User: The target is the DUF1667 domain-containing protein from Gudongella, and a 67-residue minibinder is the first incumbent.
Target sequence: MNYLNVKCNICPVGCILEVDGSETDINVTGNRCGRGIDYARKLISEDSKILTGRCILLNGPMGRLPVVSSRPVPKDISDAVLEQIRNLRVDAPIEKGQILIGNIMGSGIDILAQRRVGRSSR
Starting binder sequence: QYITRKEERLFWKLYDEYLDANPESNSMKDFLYWLKGNSPELKDLAKFLLGFKDDDAVYDFIEKNVQ

A model of the two together, with the target as the first chain:
């Protein structure tokens, strides 16, 4: 995930940060001290939530498949991620935890099947 | 306990409708509570399924017990 032109509000210097990666694998530039890195990590954490949604399921007993993000999804991409999920079509059978969209929008986050679903012949 | 094919089809139809009406939740337990209060046909099935450990156990039971 990438944040550009983030102003660090820790001190009056007001460093302009570029933040790349995820909460667990973060790169920060533009900071003059370690507090800028902590600020960026906190920003990602506070603006990010595990995202749930439903995609279209083909050849299963029901027409919707619940999905979940592998990691918290930053708020600034959450609507775009949900739109991709809503338009996704997958075929049964599906295994629990199966990656349905890998590295969505270059974020390092996967969209996973939330449950196992067998194939329906009807 | 087992489930007729008619009951299974109704169950999944109502599940899809419930999820469409409740876009912020994927909870099978929440659906089962709703089903118990809103479907005379499936009330007893919903009560039975609410006793299951988790959503996966519910899905597994339904898959294996349709006749």
């Amino acid at each position: 995930m990438n944040y550009l032109n983030v102003k660090c509000n820790i001190c009056p210097v007001g460093c302009i940060l570029e933040v790349d990666g995820s909460e667990t694998d973060i790169n920060v530039t533009g900071n003059r001290c370690g507090r800028g890195i902590d600020y960026a990590r906190k920003l990602i954490s506070e603006d990010s939530k595990i995202l749930t949604g439903r995609c279209i399921l083909l050849n299963g007993p029901m027409g919707r498949l619940p999905v979940v993000s592998s990691r918290p999804v930053p708020k600034d991409i959450s609507d775009a991620v949900l739109e991709q999920i809503r338009n996704l079509r997958v075929d049964a059978p599906i295994e629990k935890g199966q990656i349905l969209i890998g590295n969505i929008m270059g974020s390092g986050i996967d969209i996973l099947a939330q449950r196992r679903v067998g194939r329906s012949s009807r | 306990q087992y489930i007729t094919r008619k009951e299974e089809r109704l169950f999944w139809k109502l599940y899809d409708e419930y999820l469409d009406a409740n876009p912020e939740s994927n909870s099978m337990k929440d659906f089962l509570y709703w089903l118990k209060g809103n479907s005379p046909e499936l009330k007893d099935l919903a009560k039975f399924l609410l006793g299951f450990k988790d959503d996966d156990a519910v899905y597994d039971f339904i898959e294996k017990n349709v006749q």
Every structure and outcome here is computed, not measured, so the effects on binding may be plausible but remain predictions. First, I'm deciding whether to order the candidate with N26S and D56Y. Does it bind better or worse than the incumbent?

Expert: Worse, by prediction, and by a wide margin; the incumbent stays. In the incumbent, the binder's loop residue Asn26 hydrogen-bonds to target Arg54 and the backbone of Gly53, and rests against Pro66. Asp56, on helix 4, forms a salt bridge with target Lys96. The model can't place either new side chain reliably. Tyr56 has no negative charge to offer Lys96, which may be part of the cost, but the swaps weren't separated.

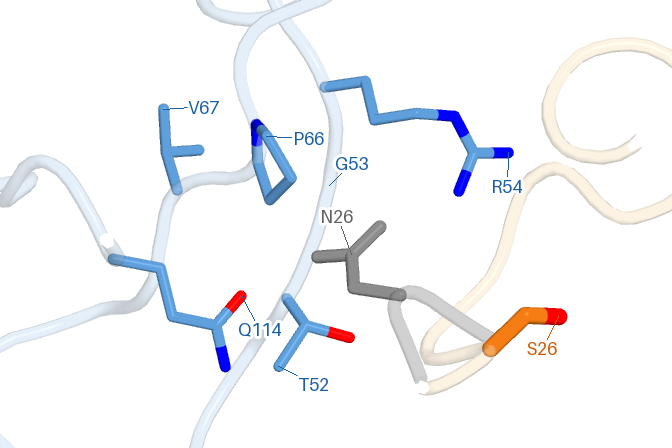
N26S laid onto the earlier design's pose, with the old side chain gray, the new one orange and target residues including Gly53, Arg54 and Pro66 blue. Dashes in these pictures mark polar contacts in a single prediction; the discussion ignores those that don't recur across predictions.

User: What are W12K and S25E together likely to do to binding?

Expert: Likely diminish it, so the incumbent holds. Trp12, on helix 1, lies against target Pro61 and Met62, while Ser25, in the loop, hydrogen-bonds to Arg54 through its own backbone. Neither replacement has a trustworthy modelled position. A plausible reason is that lysine swaps a broad aromatic surface for a charged chain beside two nonpolar residues. S25E may also contribute.

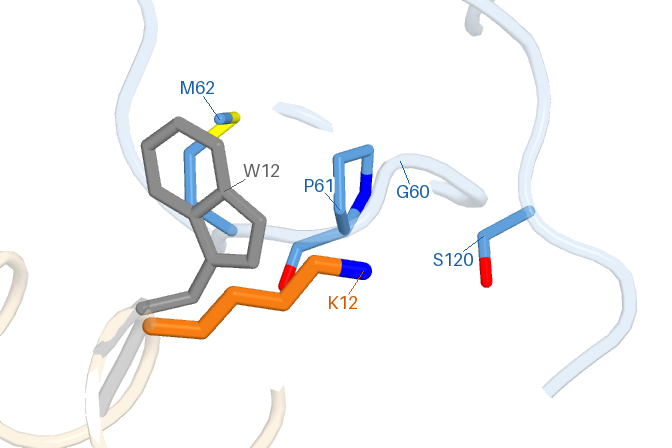
W12K laid onto the earlier design's pose, near target Pro61 and Met62.

User: Statement: D16K with Y59A would impair recognition of the target. True?

Expert: True, recognition is predicted to be badly impaired, and the incumbent remains. Asp16, on helix 1, touches Met62 and hydrogen-bonds to the backbone of Gly63; Tyr59, on helix 4, covers Met62 and Arg115. The new contacts can't be read with confidence. Still, alanine is far smaller than tyrosine and probably leaves some of that surface bare, while lysine reverses the charge at 16. The two effects can't be told apart.

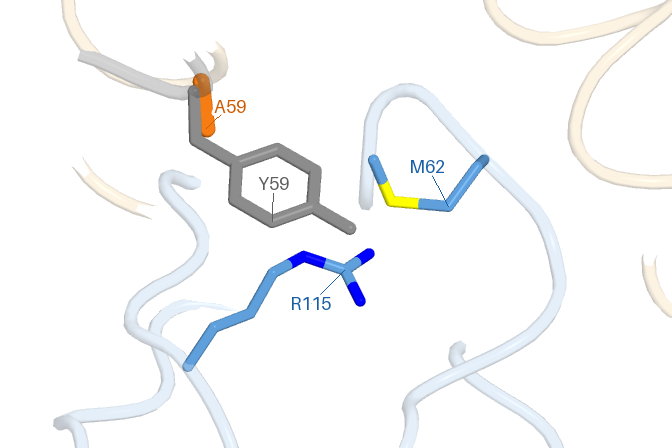
Y59A laid onto the earlier design's pose, near target Met62 and Arg115.

User: I'm weighing the candidate with R5Y and E8F. Better or worse than the incumbent?

Expert: Worse; predicted binding drops, and neither swap is kept. Both sites are on helix 1. Arg5 sits near target Arg122, an unfavorable pairing of like charges, and Tyr5 removes it without finding a steady partner. Phe8 gains contact with Pro61, where Glu8 had hardly any. Nearby, Tyr15 picks up a hydrogen bond to Arg54 as Leu19 loses its backbone one. These contacts don't explain the loss.

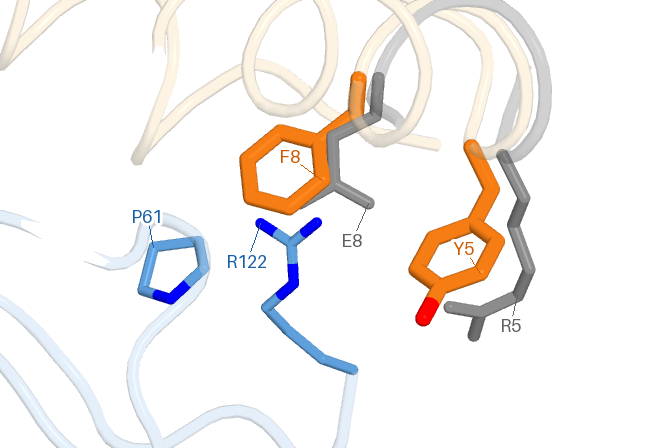
E8F and R5Y, with target Pro61 and Arg122.

User: What is the pair W12K and L19W likely to do?

Expert: Likely weaken binding, so the incumbent is unchanged. Trp12 again gives up its place against Pro61 and Met62. Leu19, further along helix 1, rests on target Arg54 and also reaches it with a backbone hydrogen bond. The model is unsure where Lys12 and Trp19 go. Losing the aromatic surface at 12 could account for the drop, but the bulk of Trp19 could too.

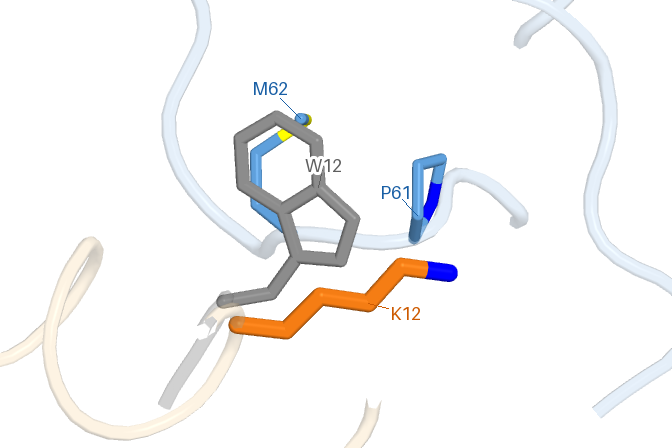
W12K laid onto the earlier design's pose, near target Pro61 and Met62.

User: Statement: N26Y plus D56E would impair recognition. True?

Expert: True, the prediction is impaired recognition, and the incumbent stands. Asn26 starts with its hydrogen bonds to Arg54 and the Gly53 backbone, and Asp56 with its salt bridge to Lys96. The modelled contacts of both replacements are too uncertain to use. Glu56 keeps the negative charge, so charge loss can't be the reason here; the much larger Tyr26 may fit poorly, though the longer Glu56 isn't cleared.

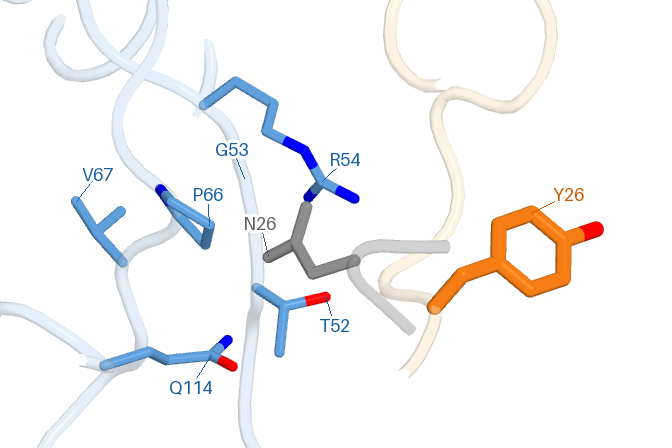
N26Y, near target Gly53, Arg54 and Pro66.

User: Would the candidate with D20L and E63D bind better or worse than the incumbent?

Expert: Worse, according to the prediction, and the incumbent carries on. Asp20, on helix 1, pairs with target Arg64, and Glu63, on helix 4, pairs with Arg116. The replacements aren't placed with confidence. Leu20 can't form a salt bridge, which is a likely cost; Asp63 retains its charge on a shorter side chain. The share due to each is unknown.

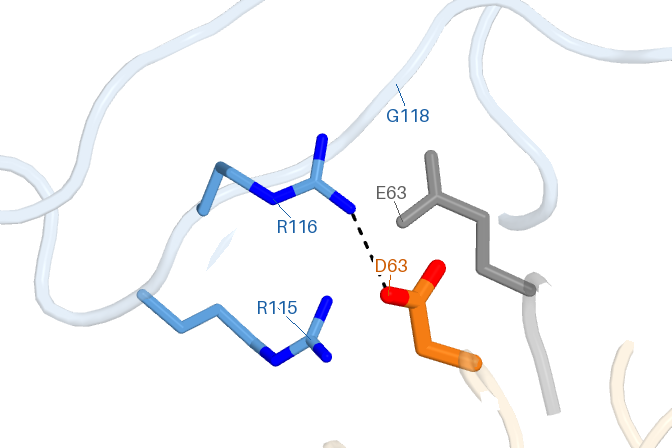
E63D, near target Arg115, Arg116 and Gly118.

User: What are W12M, N26D and Y59D, made together, likely to do to binding?

Expert: Likely diminish it severely; none is carried forward. The incumbent uses Trp12 against Pro61 and Met62, Asn26 for hydrogen bonds to Arg54 and the Gly53 backbone, and Tyr59 against Met62 and Arg115. No new contact is modelled clearly enough to interpret. Two aromatic side chains disappear at once, a reasonable suspect, but three simultaneous swaps leave the blame shared.

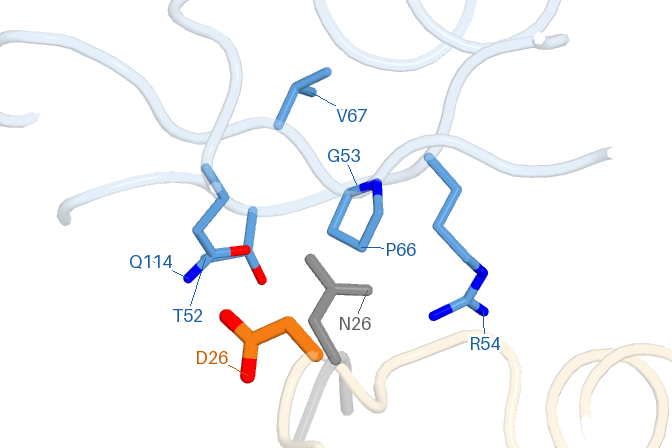
N26D laid onto the earlier design's pose, near target Gly53, Arg54 and Pro66.

User: Statement: D16N with N26L would impair recognition. True?

Expert: True, recognition is expected to suffer, and the incumbent keeps its place. Asp16 touches Met62 and hydrogen-bonds to the Gly63 backbone, and Asn26 bonds to Arg54 and the Gly53 backbone. The replacements' own contacts are unclear. Leucine's side chain can't hydrogen-bond, so Leu26 probably forfeits the polar contacts; Asn16 also gives up a negative charge.

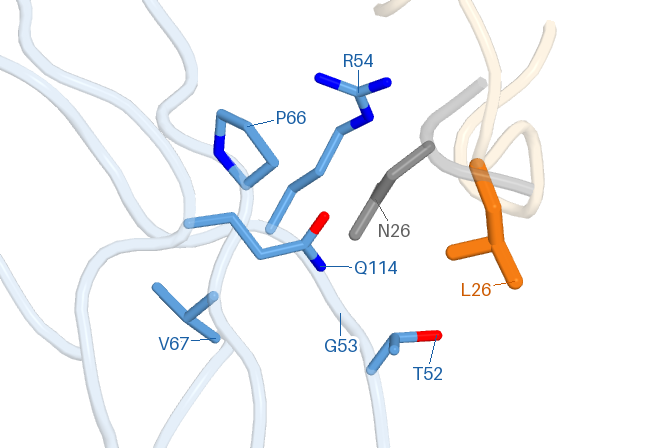
N26L, near target Gly53, Arg54 and Pro66.

User: I'm considering the candidate with D20Q and N26H. Is it better or worse than the incumbent?

Expert: Worse; the predicted binding falls, and the incumbent stays. Asp20 holds Arg64 by a salt bridge, while Asn26 serves Arg54 and the Gly53 backbone. Neither new side chain settles into a dependable pose. Glutamine is polar but neutral, so it can't replace the charge pairing, a likely handicap. His26 changes both shape and chemistry in the loop, and its effect isn't isolated.

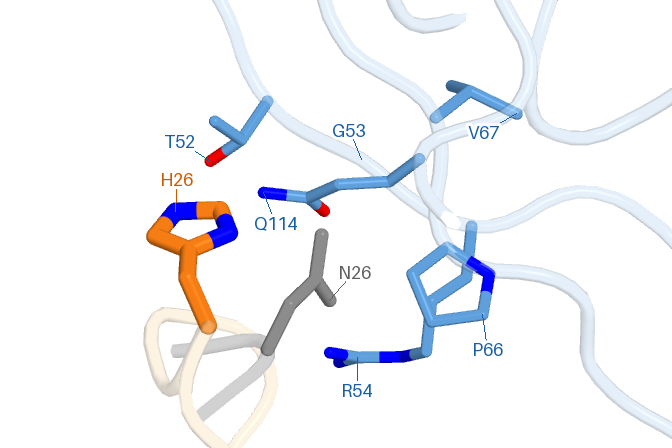
N26H laid onto the earlier design's pose, near target Gly53, Arg54 and Pro66.

User: What is W12I with D20Q likely to do?

Expert: Likely cut binding heavily, leaving the incumbent in place. Trp12 covers Pro61 and Met62; Asp20 pairs with Arg64. The model offers no firm contacts for Ile12 or Gln20. Isoleucine is nonpolar but smaller than tryptophan and not aromatic, so polarity alone wouldn't explain a loss at 12; reduced coverage might. The missing charge at 20 is an equally open explanation.

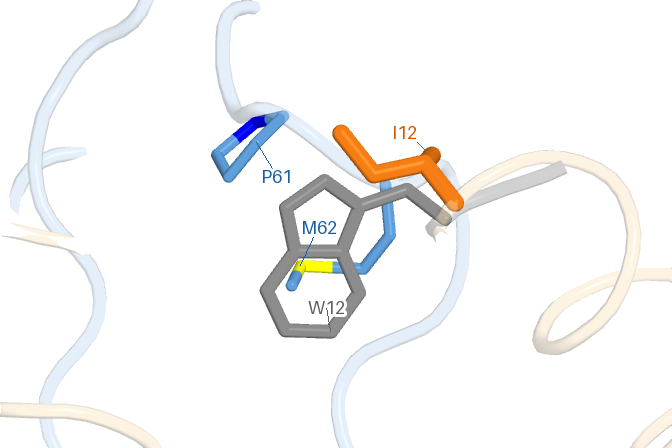
W12I laid onto the earlier design's pose, near target Pro61 and Met62.

User: Statement: D20Q and D56W together would impair recognition. True?

Expert: True, and the predicted impairment is large; the incumbent is retained. Asp20 and Asp56 form salt bridges with target Arg64 and Lys96, respectively. Where the new side chains settle is uncertain, but both are neutral, so the candidate probably loses two charge pairings at once. Trp56 is also much bulkier than aspartate.

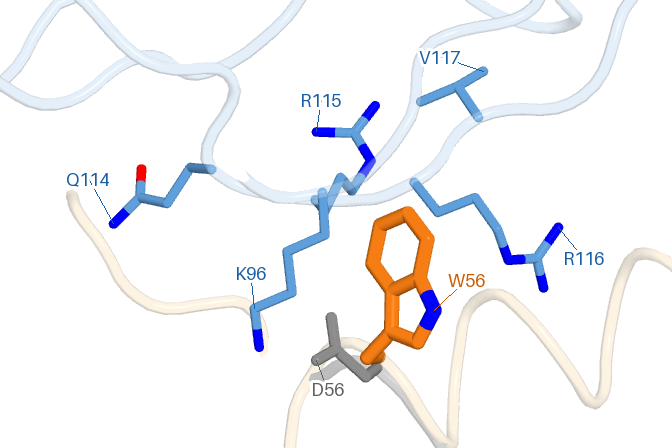
D56W laid onto the earlier design's pose, near target Lys96, Arg115 and Arg116.

User: Does the candidate with L19Y and E63M bind better or worse than the incumbent?

Expert: Better; binding is predicted to improve, and both swaps carry forward. Tyr19 still rests on target Arg54, though Leu19's backbone hydrogen bond is gone. Met63 gives up Glu63's salt bridge with Arg116 and lies against Pro61 instead. Asp16 also gains contact with Gly63, and Asn26 with Thr52. Nonpolar methionine beside proline may help, as may an aromatic ring beside arginine; neither is proven alone.

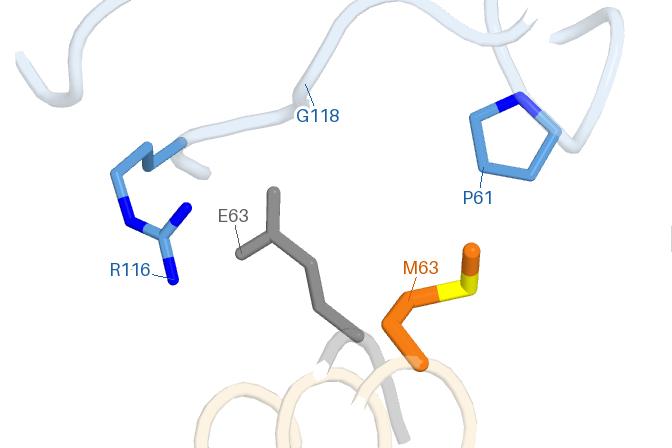
E63M, near target Pro61, Arg116 and Gly118.

User: On that new incumbent, what are E8A and G37K likely to do?

Expert: Likely enhance binding, so they join the incumbent. Glu8, on helix 1, had only marginal contact with Pro61, and Ala8 has none that lasts. Position 37, on helix 2, doesn't touch the target before or after. Elsewhere, Met63 gains contact with Met62, but Asp60 loses a salt bridge with Arg116. The contacts don't account for the predicted gain.

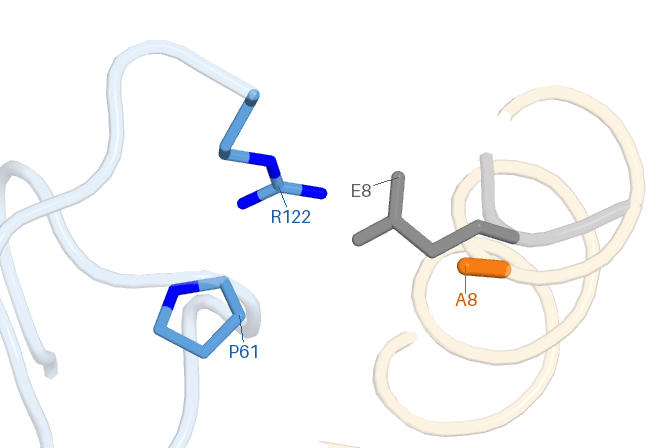
E8A, near target Pro61 and Arg122.

User: Statement: E24D, S25D and D60E would impair recognition. True?

Expert: Not true; recognition is predicted to improve, and all three swaps are kept. Loop residue 24 makes no steady contact either way, and Asp25 stays at the fringe of Arg54, as Ser25 did. On helix 4, Glu60 forms a salt bridge with Arg116 that Asp60 lacked in the incumbent; its longer side chain may help it reach. Met63 moves from Met62 to Arg116, Lys64 comes near that same arginine, and Asp16 loses a salt bridge with Arg122. The credit remains shared.

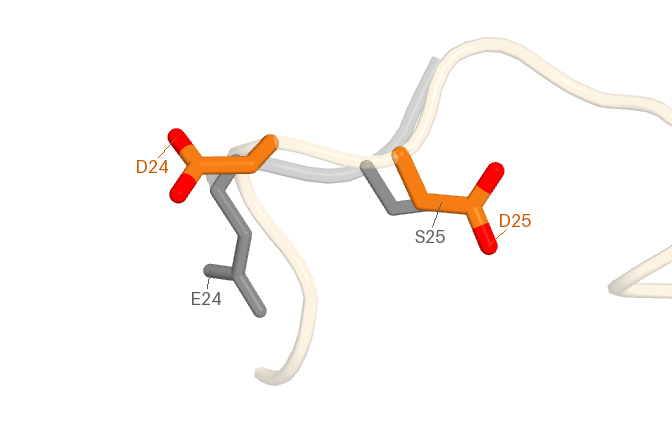
S25D and E24D in the binder's loop, with no target residue close enough to be drawn.

User: Is the candidate with Y19F and N26D better or worse than this incumbent?

Expert: Worse, by prediction, so neither swap is adopted. Phe19 still rests on Arg54. Asn26 now touches Thr52 and hydrogen-bonds to Arg54 and Gln114; Asp26 keeps to Thr52, bonding to it but losing the other two partners. That narrower reach may explain the drop. Asp25 gains a backbone hydrogen bond to Arg54, while Met63 loses Arg116. The missing tyrosine hydroxyl could matter too.

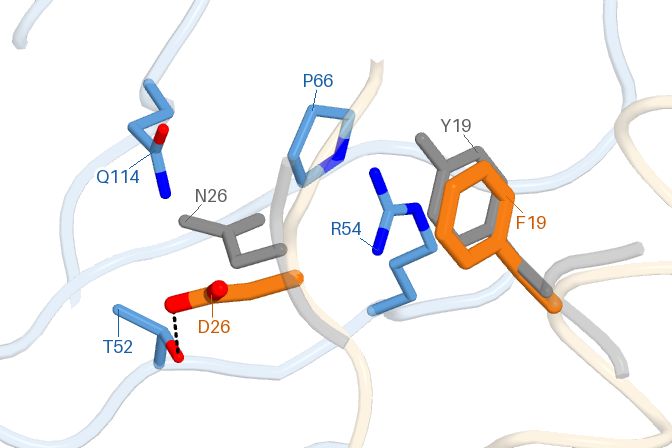
N26D and Y19F, near target Thr52, Arg54 and Gln114.

User: What are D16N and D25N likely to do to binding?

Expert: Likely diminish it greatly; the incumbent stays. Its Asp16 touches Met62, Gly63 and Arg64 and hydrogen-bonds to the backbones of the latter two. Asn16 retains only the bond to Gly63's backbone. Position 25 remains marginal to Arg54. Tyr15 and Tyr19 gain contact with Arg64, but Glu60's salt bridge with Arg116 and Met63's contacts with Arg116 and Val117 vanish. Removing negative charge near arginines is a plausible cause.

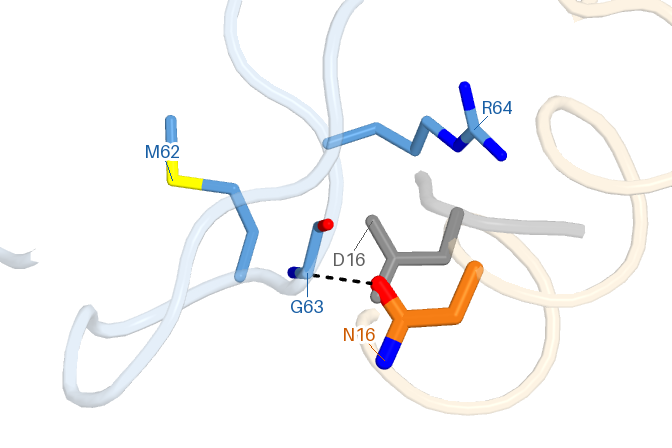
D16N, near target Met62, Gly63 and Arg64.

User: Statement: R9E, D16N and D20I together would impair recognition. True?

Expert: True, with a large predicted loss, and the incumbent survives. Arg9 only grazes target Arg122, and Glu9 finds no steady partner. Asn16 keeps Gly63 but loses Met62 and Arg64. Ile20 lies against Arg64 where Asp20 made a salt bridge, and mere contact probably doesn't repay the lost charge pairing. Tyr15 gains contacts with Arg54 and Arg64, yet Glu60 and Met63 again lose theirs at the far end.

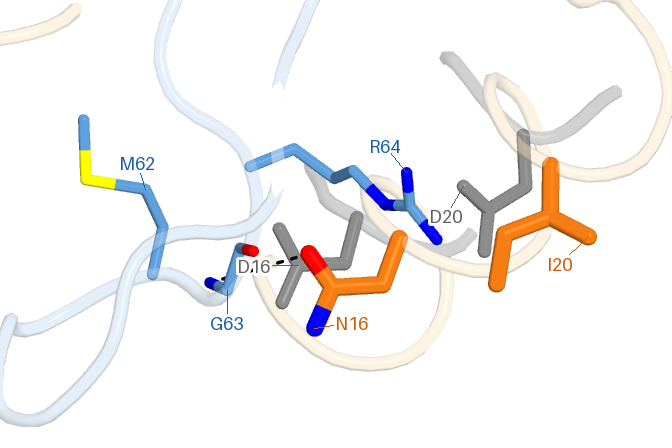
D16N and D20I, near target Met62, Gly63 and Arg64.

User: I'm deciding on the candidate with D55N and K64L. Better or worse than the incumbent?

Expert: Worse; binding is predicted to drop, and the swaps are left out. Both are on helix 4. Residue 55 stays marginal to Arg115, while Leu64 removes Lys64's like-charge proximity to Arg116, which might have been expected to help. However, Glu60 loses its salt bridge with Arg116, Asp16 loses Met62, and Asn26 trades Gln114 for Thr52. The lost salt bridge may outweigh the relief, though the cause isn't settled.

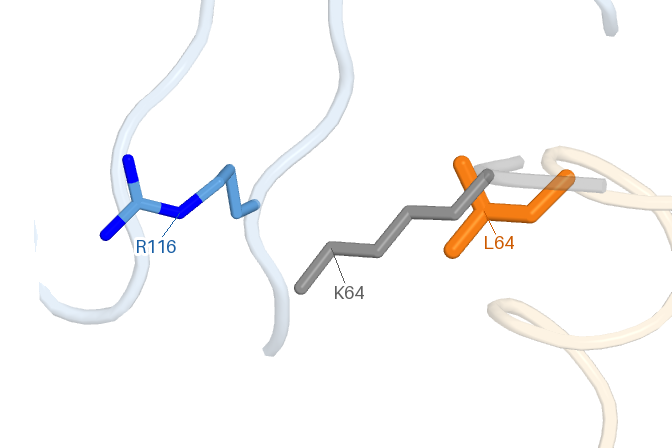
K64L, near target Arg116.

User: Which design is the overall best, then?

Expert: The last incumbent, carrying L19Y, E63M, E8A, G37K, E24D, S25D and D60E. It is predicted to bind far better than the starting design.
Final binder sequence: QYITRKEARLFWKLYDEYYDANPDDNSMKDFLYWLKKNSPELKDLAKFLLGFKDDDAVYEFIMKNVQ

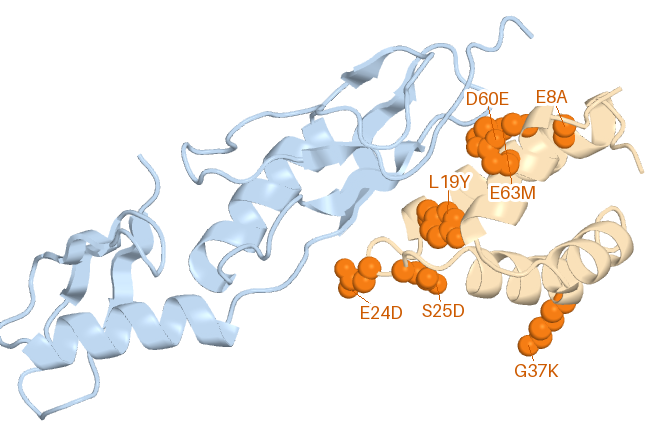
The whole final complex, with the target pale blue, the binder pale orange and the side chains that differ from the start shown as orange spheres.

User: What does this target want from a binder?

Expert: The predictions favor acidic side chains facing its basic residues: Asp16 and Asp20 on helix 1 near Arg64, Asp56 on helix 4 for Lys96 and Arg115, and Glu60 for Arg116. Neutral replacements at 16, 20 and 56 appear only in losing candidates, as do Lys16 and even the charge-keeping Glu56.

They also favor large aromatics: Trp12 over Pro61 and Met62, and Tyr59 beside Arg115. Lysine, methionine and isoleucine at 12 all lose, as do alanine and aspartate at 59. Tyr19 suits Arg54 in the best design, while Trp19 and Phe19 sit in losing pairs. Met63 works against Arg116 and Val117.

In the loop, Asn26 looks worth keeping for Thr52, Arg54 and Gln114; serine, tyrosine, aspartate, leucine and histidine all come out behind.

So avoid stripping these acids, shrinking Trp12 or Tyr59, or replacing Asn26. Don't count on removing like charges alone: R5Y and K64L do that within losing pairs. Since every candidate combines swaps, each single-position lesson is a lean, not a proof.